Q: The target is a clostridial acyl carrier protein: MMLTEIRTRIAQQLNIPVDNITADSKLVDDLKADSLDIVELVTSLEEEYNIEISDEDIKNIRTVGDVVRFIESK

The starting antibody Fv is: VH: QVQLVQSGAEVKKPGASVKVSCKAFGYTFRRHTIHWVRQAPGQGLEWVGWIKPLKGRTNYAQKFQGRVTMTRDTSISTAYMELSRLRSDDTAVYYCAREHPFMIYLDIWGQGTMVTVSS VL: DIQMTQSPSSVSASVGDRVTIACRASESIDEALNWYQQRPGKAPQLLIYAANKLHSGVPSRFSGSGSGTDFTLTINSLQPEDFATYYCQQVLSVRSTFGGGTKLEIK

This is the structural model for those sequences.
Amino acid sequence: MMLTEIRTRIAQQLNIPVDNITADSKLVDDLKADSLDIVELVTSLEEEYNIEISDEDIKNIRTVGDVVRFIESK
Amino acid sequence: QVQLVQSGAEVKKPGASVKVSCKAFGYTFRRHTIHWVRQAPGQGLEWVGWIKPLKGRTNYAQKFQGRVTMTRDTSISTAYMELSRLRSDDTAVYYCAREHPFMIYLDIWGQGTMVTVSS
Amino acid sequence: DIQMTQSPSSVSASVGDRVTIACRASESIDEALNWYQQRPGKAPQLLIYAANKLHSGVPSRFSGSGSGTDFTLTINSLQPEDFATYYCQQVLSVRSTFGGGTKLEIK
Repeated sequence: MMLTEIRTRIAQQLNIPVDNITADSKLVDDLKADSLDIVELVTSLEEEYNIEISDEDIKNIRTVGDVVRFIESK
Repeated sequence: QVQLVQSGAEVKKPGASVKVSCKAFGYTFRRHTIHWVRQAPGQGLEWVGWIKPLKGRTNYAQKFQGRVTMTRDTSISTAYMELSRLRSDDTAVYYCAREHPFMIYLDIWGQGTMVTVSS
Repeated sequence: DIQMTQSPSSVSASVGDRVTIACRASESIDEALNWYQQRPGKAPQLLIYAANKLHSGVPSRFSGSGSGTDFTLTINSLQPEDFATYYCQQVLSVRSTFGGGTKLEIK
């Protein structure tokens, strides 16, 4: 459930095929997100889930699966 | 009040171009993707494409590649769709619609712009 | 592109009836399916997103179900305002597609 929502959001934001995105996909290394993409993604997550994502949290979020696990822990 | 207000109806001849505008009110324009969806008279909805206002990224349905250009002017919170080399089967109501900032769904729609292409 | 097929193309029903509308995707789209209602002469309005989640303000007589390729919209106890055309939309792909629509008419 959550994985599909995160995959489709990332695919739209980066304009890449959703089939190229799995839980193991690295946002920067594999999907080529730049720093603005990461800021926009983080902002969207904070607003959607009414959470705060610290700079320390961001360092621990490397893959699409990390995003899902982070949101699910809240 | 959150709304999208579109430019008025257009009548065009085959071979011409049309540019429809979609002005956003009541929300942060750059945060929401704008989709364009058309509907020929008596027919269903047909997705044309989207534009992301922040960077201007676009994606178009395959049948419109090469004929459609979507742009925006963030200073006036306005999205545009231009369709060139018009033909009679482009006659339709053209809607702009706002995507939710996270979930992929269209929560606010403009009133529609009728474009009629006739000789 | 992912093709979306709706059935039936039209259905006649009476106030108080239960109606089910089907939508089928040409390949799996997980739960990435939305439903819209379009009343005559009006812009479409979102009813359901993520296959089964009701949009804010939508009456509870509307429900969605399905996953993968087969989806349904169910309307319990039809009201006069429910006579409209209904569209599904897949949003798994960055190039979205709509179903052909189902027109719900009063019997």

Where do they meet?

A: On a mostly helical surface with many acidic residues. Binder residues carry HC or LC for heavy or light chain, and unlabelled residues are the target's. Numbering is sequential along each chain.

HC Phe102 nestles among Ile6, Arg9, Leu45 and Tyr49, while HC Glu99 pairs with Arg9. HC Trp50 lies against Gln12 and Asn15, and the LC reaches Thr4, Arg7 and Val18. All structures and binding effects here are computed rather than measured, so they may be mistaken.

Q: Choose one label for the first step, LC Ala32→Tyr: beneficial, detrimental or neutral.

A: Detrimental, by prediction. The alanine has no lasting target contact, and the variant cannot be placed reliably. A large ring may crowd the interface, but no contacts confirm that.

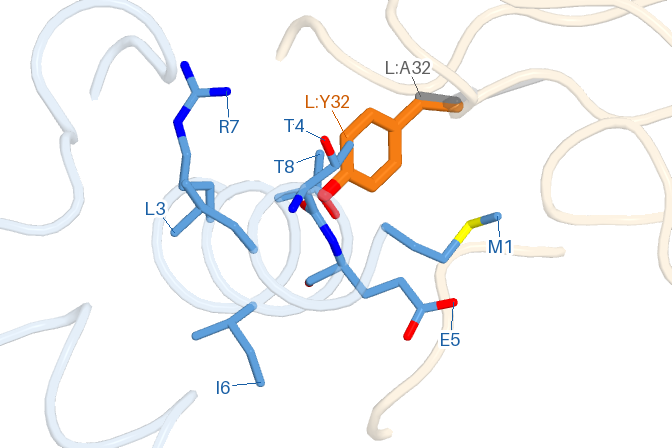
LC Ala32→Tyr is overlaid on the earlier pose near Thr4 and Glu5, with the old side chain gray, the new one orange and target residues blue. Each close-up shows one of several predicted models, with close polar atoms joined by dashes; the text follows the consensus of the predictions, so the two can differ.

Q: Does HC Glu99→Ser bind less or more avidly than the incumbent, the best design so far?

A: Less avidly, in the prediction. Glutamate forms a salt bridge with Arg9 and a hydrogen bond with Gln12. The variant's pose is uncertain, but short, neutral serine probably cannot fill that role.

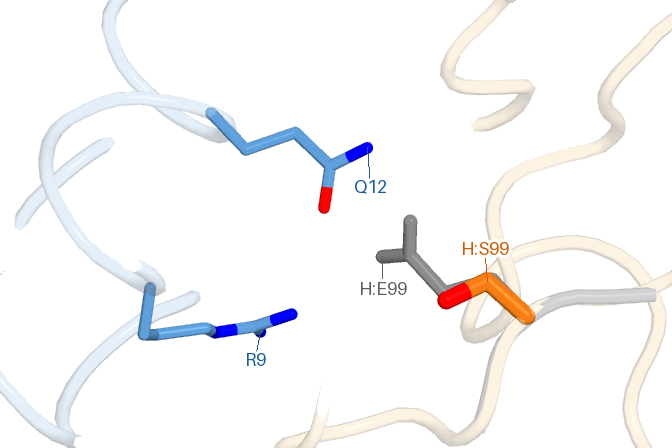
HC Glu99→Ser is shown with Arg9 and Gln12.

Q: Is binding better after LC Asp30→Ile, or not?

A: No, it is predicted to be worse. Aspartate hydrogen-bonds to Thr4 and pairs with Arg7. No dependable pose emerges, though an isoleucine side chain can supply neither polar interaction.

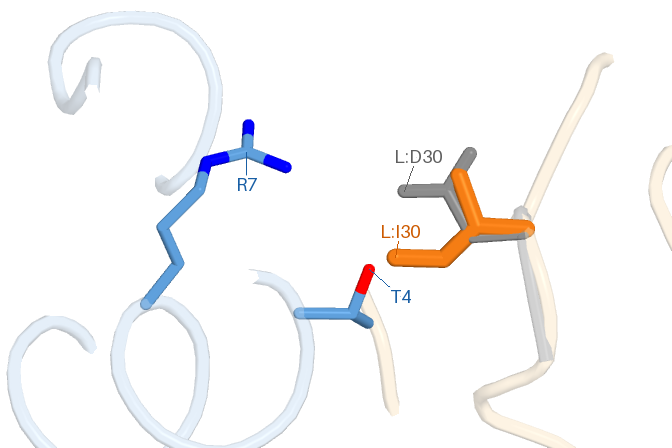
LC Asp30→Ile is overlaid on the earlier pose beside Thr4 and Arg7.

Q: Is HC Pro101→Thr likely to harm binding?

A: No, a large gain is predicted, and this becomes the incumbent. In CDR-H3, proline only grazes Arg9 and Ser44. Threonine hydrogen-bonds to Glu47 and, through its backbone, to Ser44. HC Arg31 also gains a bond to Ser44, and the HC His100 backbone one to Arg9. Replacing proline frees a backbone NH and may let the loop settle more closely.

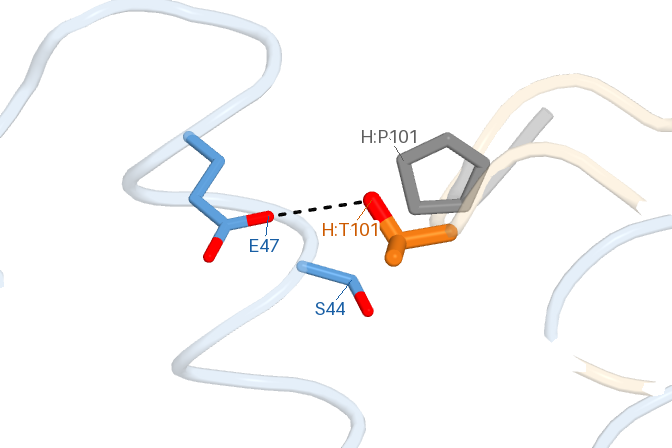
HC Pro101→Thr is shown with Ser44 and Glu47.

Q: Is HC Leu54→Phe + HC Phe102→Lys + LC Leu92→Glu tolerated without loss of affinity?

A: No, predicted affinity falls sharply, with no trustworthy pose. In the incumbent, HC Leu54 rests on Glu40, HC Phe102 fills its partly nonpolar pocket and LC Leu92 touches Val18. Putting charges against nonpolar surfaces is a plausible cost, but the replacements cannot be judged separately.

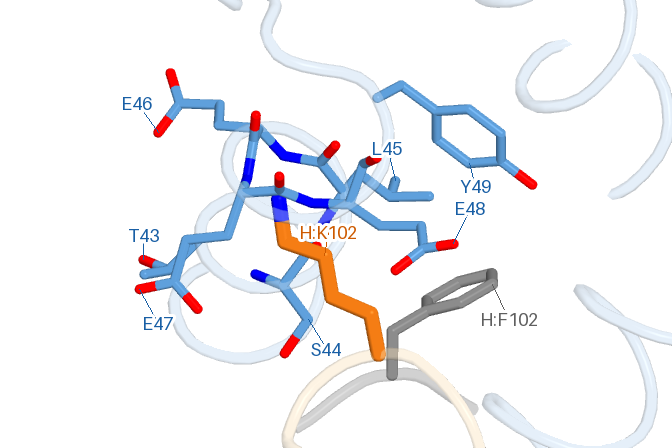
HC Phe102→Lys is overlaid on the earlier pose near Leu45, Glu48 and Tyr49.

Q: Which label fits HC Arg31→Tyr: beneficial, detrimental or neutral?

A: Detrimental, as modelled. Arginine touches Thr43, hydrogen-bonds to Ser44 and forms a salt bridge with Glu47, whereas tyrosine finds no stable partner. This acidic edge seems to suit a long, positive side chain.

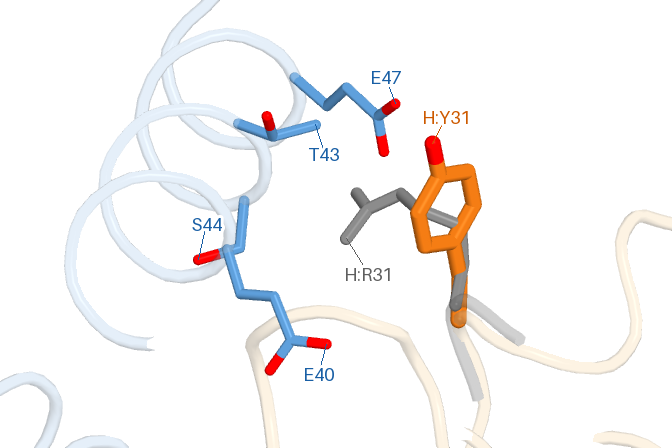
HC Arg31→Tyr is shown with Glu40, Thr43, Ser44 and Glu47.

Q: Does HC Leu54→Ile + HC Phe102→Ile + LC Val91→Ala bind less or more avidly than the incumbent?

A: Far less avidly, by computation, and its placement is unresolved. HC Leu54 normally meets Glu40, while LC Val91 only brushes Thr8. Isoleucine keeps HC position 102 hydrophobic but may lack the ring's reach across the pocket. The other replacements could also contribute.

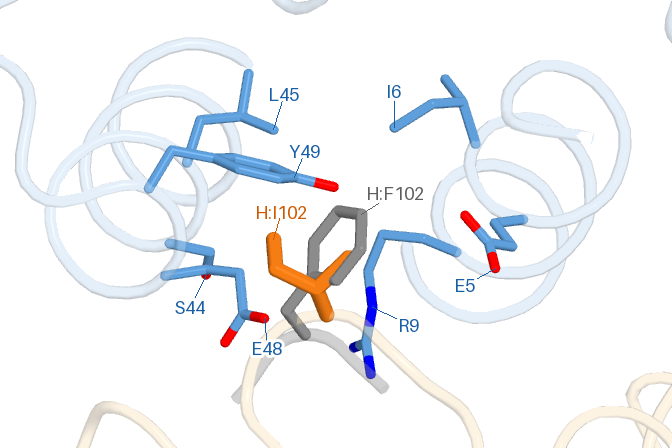
HC Phe102→Ile is shown among Ile6, Arg9, Leu45 and Tyr49.

Q: Is binding better after HC Phe102→Arg + LC Lys53→Arg + LC Val94→Tyr?

A: No, it is expected to be much worse. This step alters the pocket ring, the LC Lys53 salt bridge to Glu5 and the LC Val94 contact with Ala11. Losing the ring is again a suspect, but without a reliable pose the cause stays open.

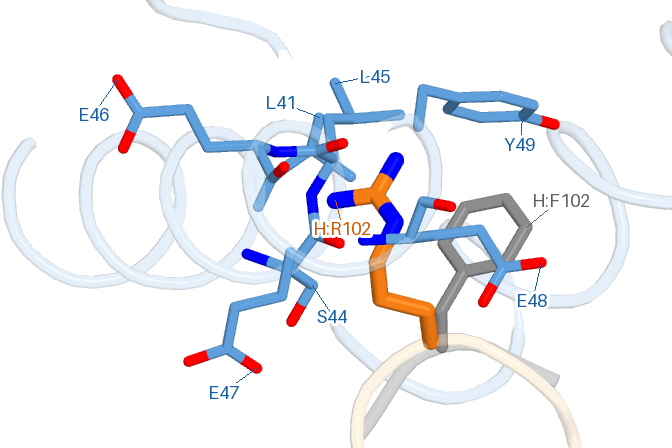
HC Phe102→Arg is overlaid on the earlier pose near Ser44, Leu45 and Tyr49.

Q: Is LC Leu92→Tyr likely to be harmful?

A: No, it is predicted to help, and it joins HC Thr101 in the incumbent. Tyrosine keeps leucine's contact with Val18, reaches Thr4 and hydrogen-bonds to Arg7 and Asp19. A ring tipped with a hydroxyl appears to suit this nonpolar spot bordered by charges.

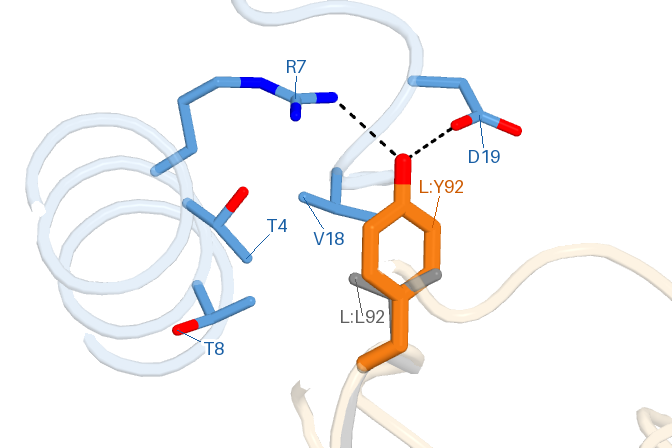
LC Leu92→Tyr is shown with Thr4, Arg7, Val18 and Asp19.

Q: Is HC Thr101→Trp tolerated without loss of affinity?

A: No, much of the computed affinity is lost. Tryptophan keeps the backbone bond to Ser44 but lies against Glu47 without hydrogen-bonding to it. The HC His100 backbone also lets go of Arg9. A small polar residue seems to serve this loop better than extra bulk.

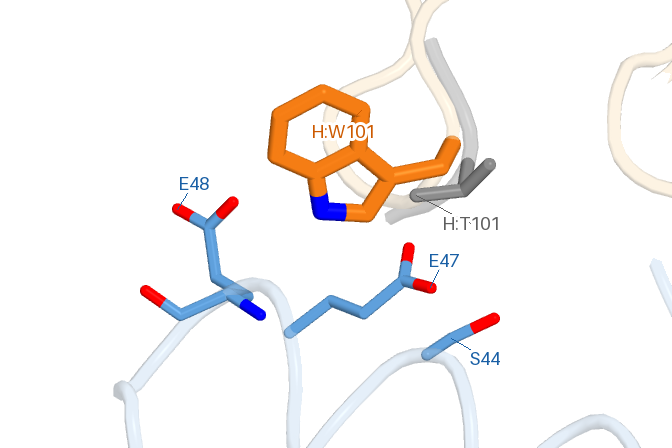
HC Thr101→Trp is shown with Ser44, Glu47 and Glu48.

Q: Is HC Trp50→Ser beneficial, detrimental or neutral?

A: Strongly detrimental, the prediction says. The broad indole covers Gln12 and Asn15, and serine holds neither. HC Thr33 and HC Lys52 also lose hydrogen bonds to Gln12, although the lysine switches to its backbone. The ring probably helps organize this polar patch.

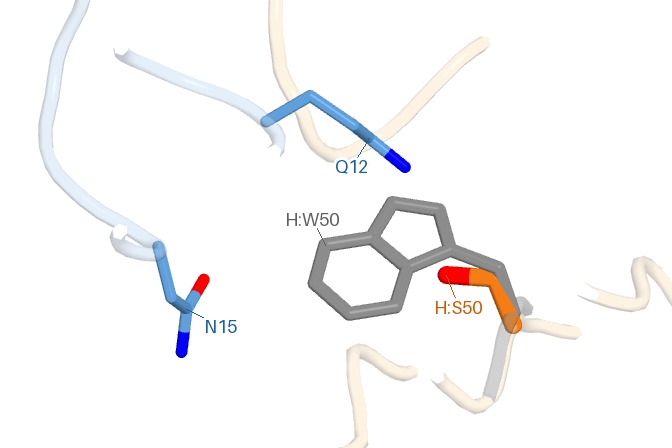
HC Trp50→Ser is shown with Gln12 and Asn15.

Q: Would HC Ile104→Asn + LC Glu31→Lys + LC Tyr92→Phe bind less or more avidly?

A: Much less avidly, as modelled. HC Asn104 hydrogen-bonds to Arg9 but gives up isoleucine's packing against Thr8 and Arg9. LC Lys31 loses glutamate's contact with Met1. LC Phe92 still meets Val18 but has no hydroxyl for Arg7 and Asp19. These losses may add up, and none is isolated.

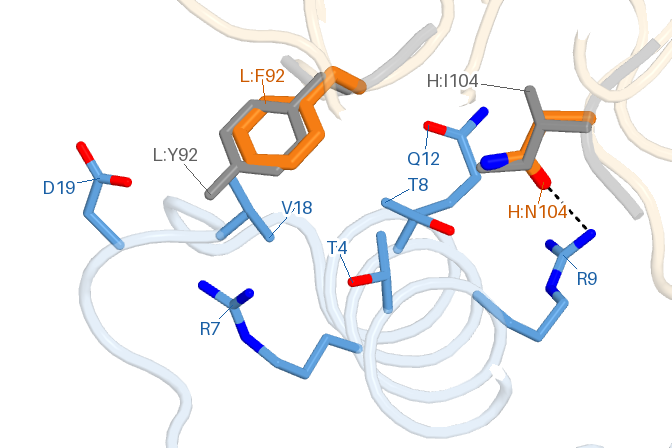
LC Tyr92→Phe + HC Ile104→Asn is shown with Arg7, Thr8, Arg9, Val18 and Asp19.

Q: Is binding better after HC Met103→Arg, or not?

A: Not better; predicted binding is about the same, so methionine stays. It rests against Glu5, whereas arginine forms salt bridges with Glu5 and Glu48. Lost bonds from HC Thr33 to Gln12 and HC His100 to Arg9 may offset these, as may the cost of stripping water from charges.

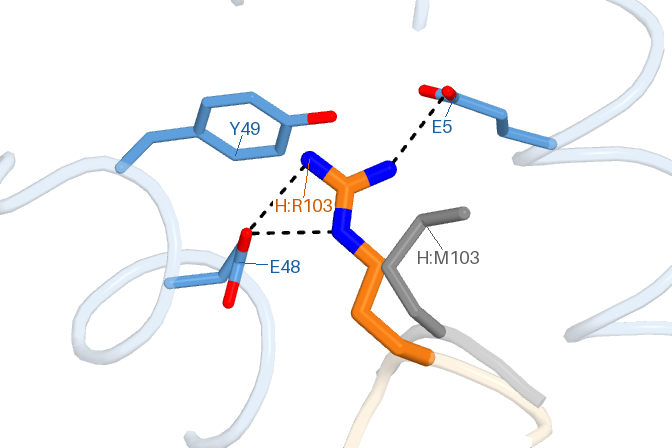
HC Met103→Arg is shown with Glu5, Glu48 and Tyr49.

Q: Is HC Trp50→Ser + HC Arg57→His + LC Ala50→Val likely to hurt binding?

A: Yes, a loss is predicted. The tryptophan packing disappears, and HC His57 touches Asn15 in place of arginine's links to Asp37 and the Gln13 backbone. LC Val50 makes fuller contact with Glu5. The drop is milder than with HC Trp50→Ser alone, suggesting that the other two together partly compensate.

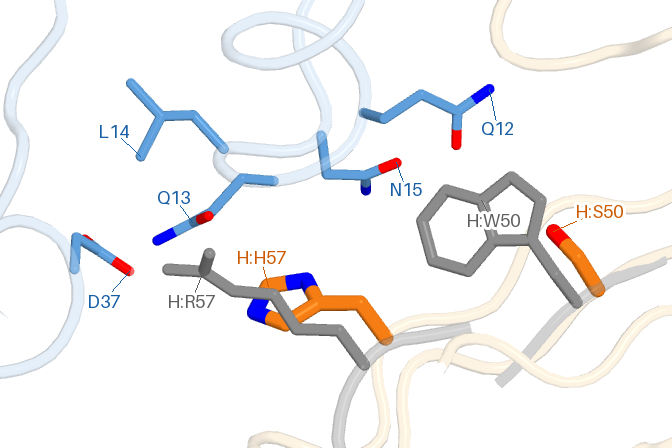
HC Arg57→His + HC Trp50→Ser is shown with Gln12, Gln13, Asn15 and Asp37.

Q: Is HC Lys52→Asn + LC Asp30→Glu + LC Glu31→His tolerated without loss of affinity?

A: Yes, predicted affinity even improves, and all three are kept. HC Asn52 gives up contacts with Gln12 and Gln13 but removes a positive charge near Arg9. LC Glu30 preserves the links to Thr4 and Arg7. LC His31 trades Met1 for packing against Thr4 and Glu5, with a hydrogen bond to Glu5, although LC Lys53 loses its salt bridge there. Reduced repulsion and the histidine contacts could both contribute, but their shares are unknown.

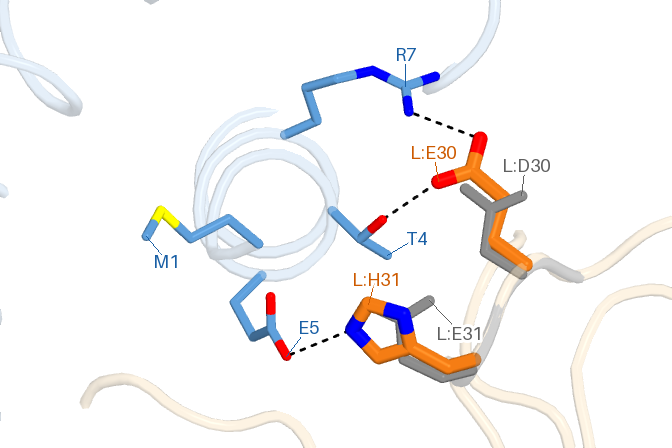
LC Asp30→Glu + LC Glu31→His is shown with Met1, Thr4, Glu5 and Arg7.

Q: Which design ranks best overall?

A: The one carrying HC Lys52→Asn + HC Pro101→Thr + LC Asp30→Glu + LC Glu31→His + LC Leu92→Tyr, predicted to bind far better than the start: VH: QVQLVQSGAEVKKPGASVKVSCKAFGYTFRRHTIHWVRQAPGQGLEWVGWINPLKGRTNYAQKFQGRVTMTRDTSISTAYMELSRLRSDDTAVYYCAREHTFMIYLDIWGQGTMVTVSS VL: DIQMTQSPSSVSASVGDRVTIACRASESIEHALNWYQQRPGKAPQLLIYAANKLHSGVPSRFSGSGSGTDFTLTINSLQPEDFATYYCQQVYSVRSTFGGGTKLEIK

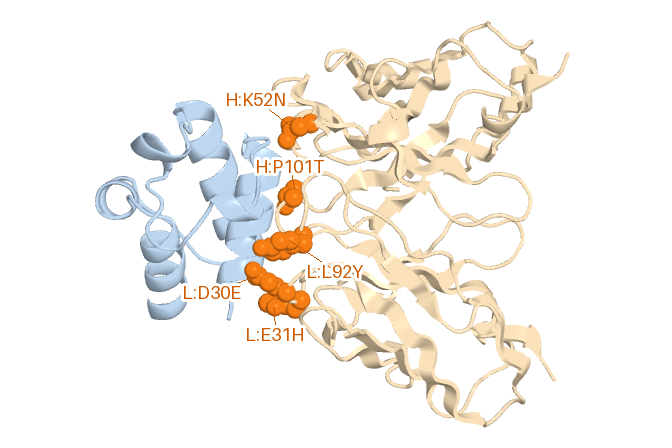
The whole final complex shows the target in pale blue and the binder in pale orange, with side chains that differ from the start as orange spheres.

Q: What does this target want from a binder?

A: Among single replacements, the predictions favor a broad ring at HC Trp50, a small polar residue at HC Thr101 and a hydroxyl-bearing ring at LC Tyr92. They also favor matched charges: HC Arg31 facing Glu47, HC Glu99 facing Arg9 and an acid at LC position 30 facing Arg7.

Combined steps point, less directly, to aromatic HC Phe102 in the pocket, nonpolar HC Ile104 nearby, neutral HC Asn52 and hydrogen-bonding LC His31. The predictions argue against bulky rings at HC position 101 or LC position 32, against shrinking HC Trp50, and against assuming that extra salt bridges will help just because the target is acidic.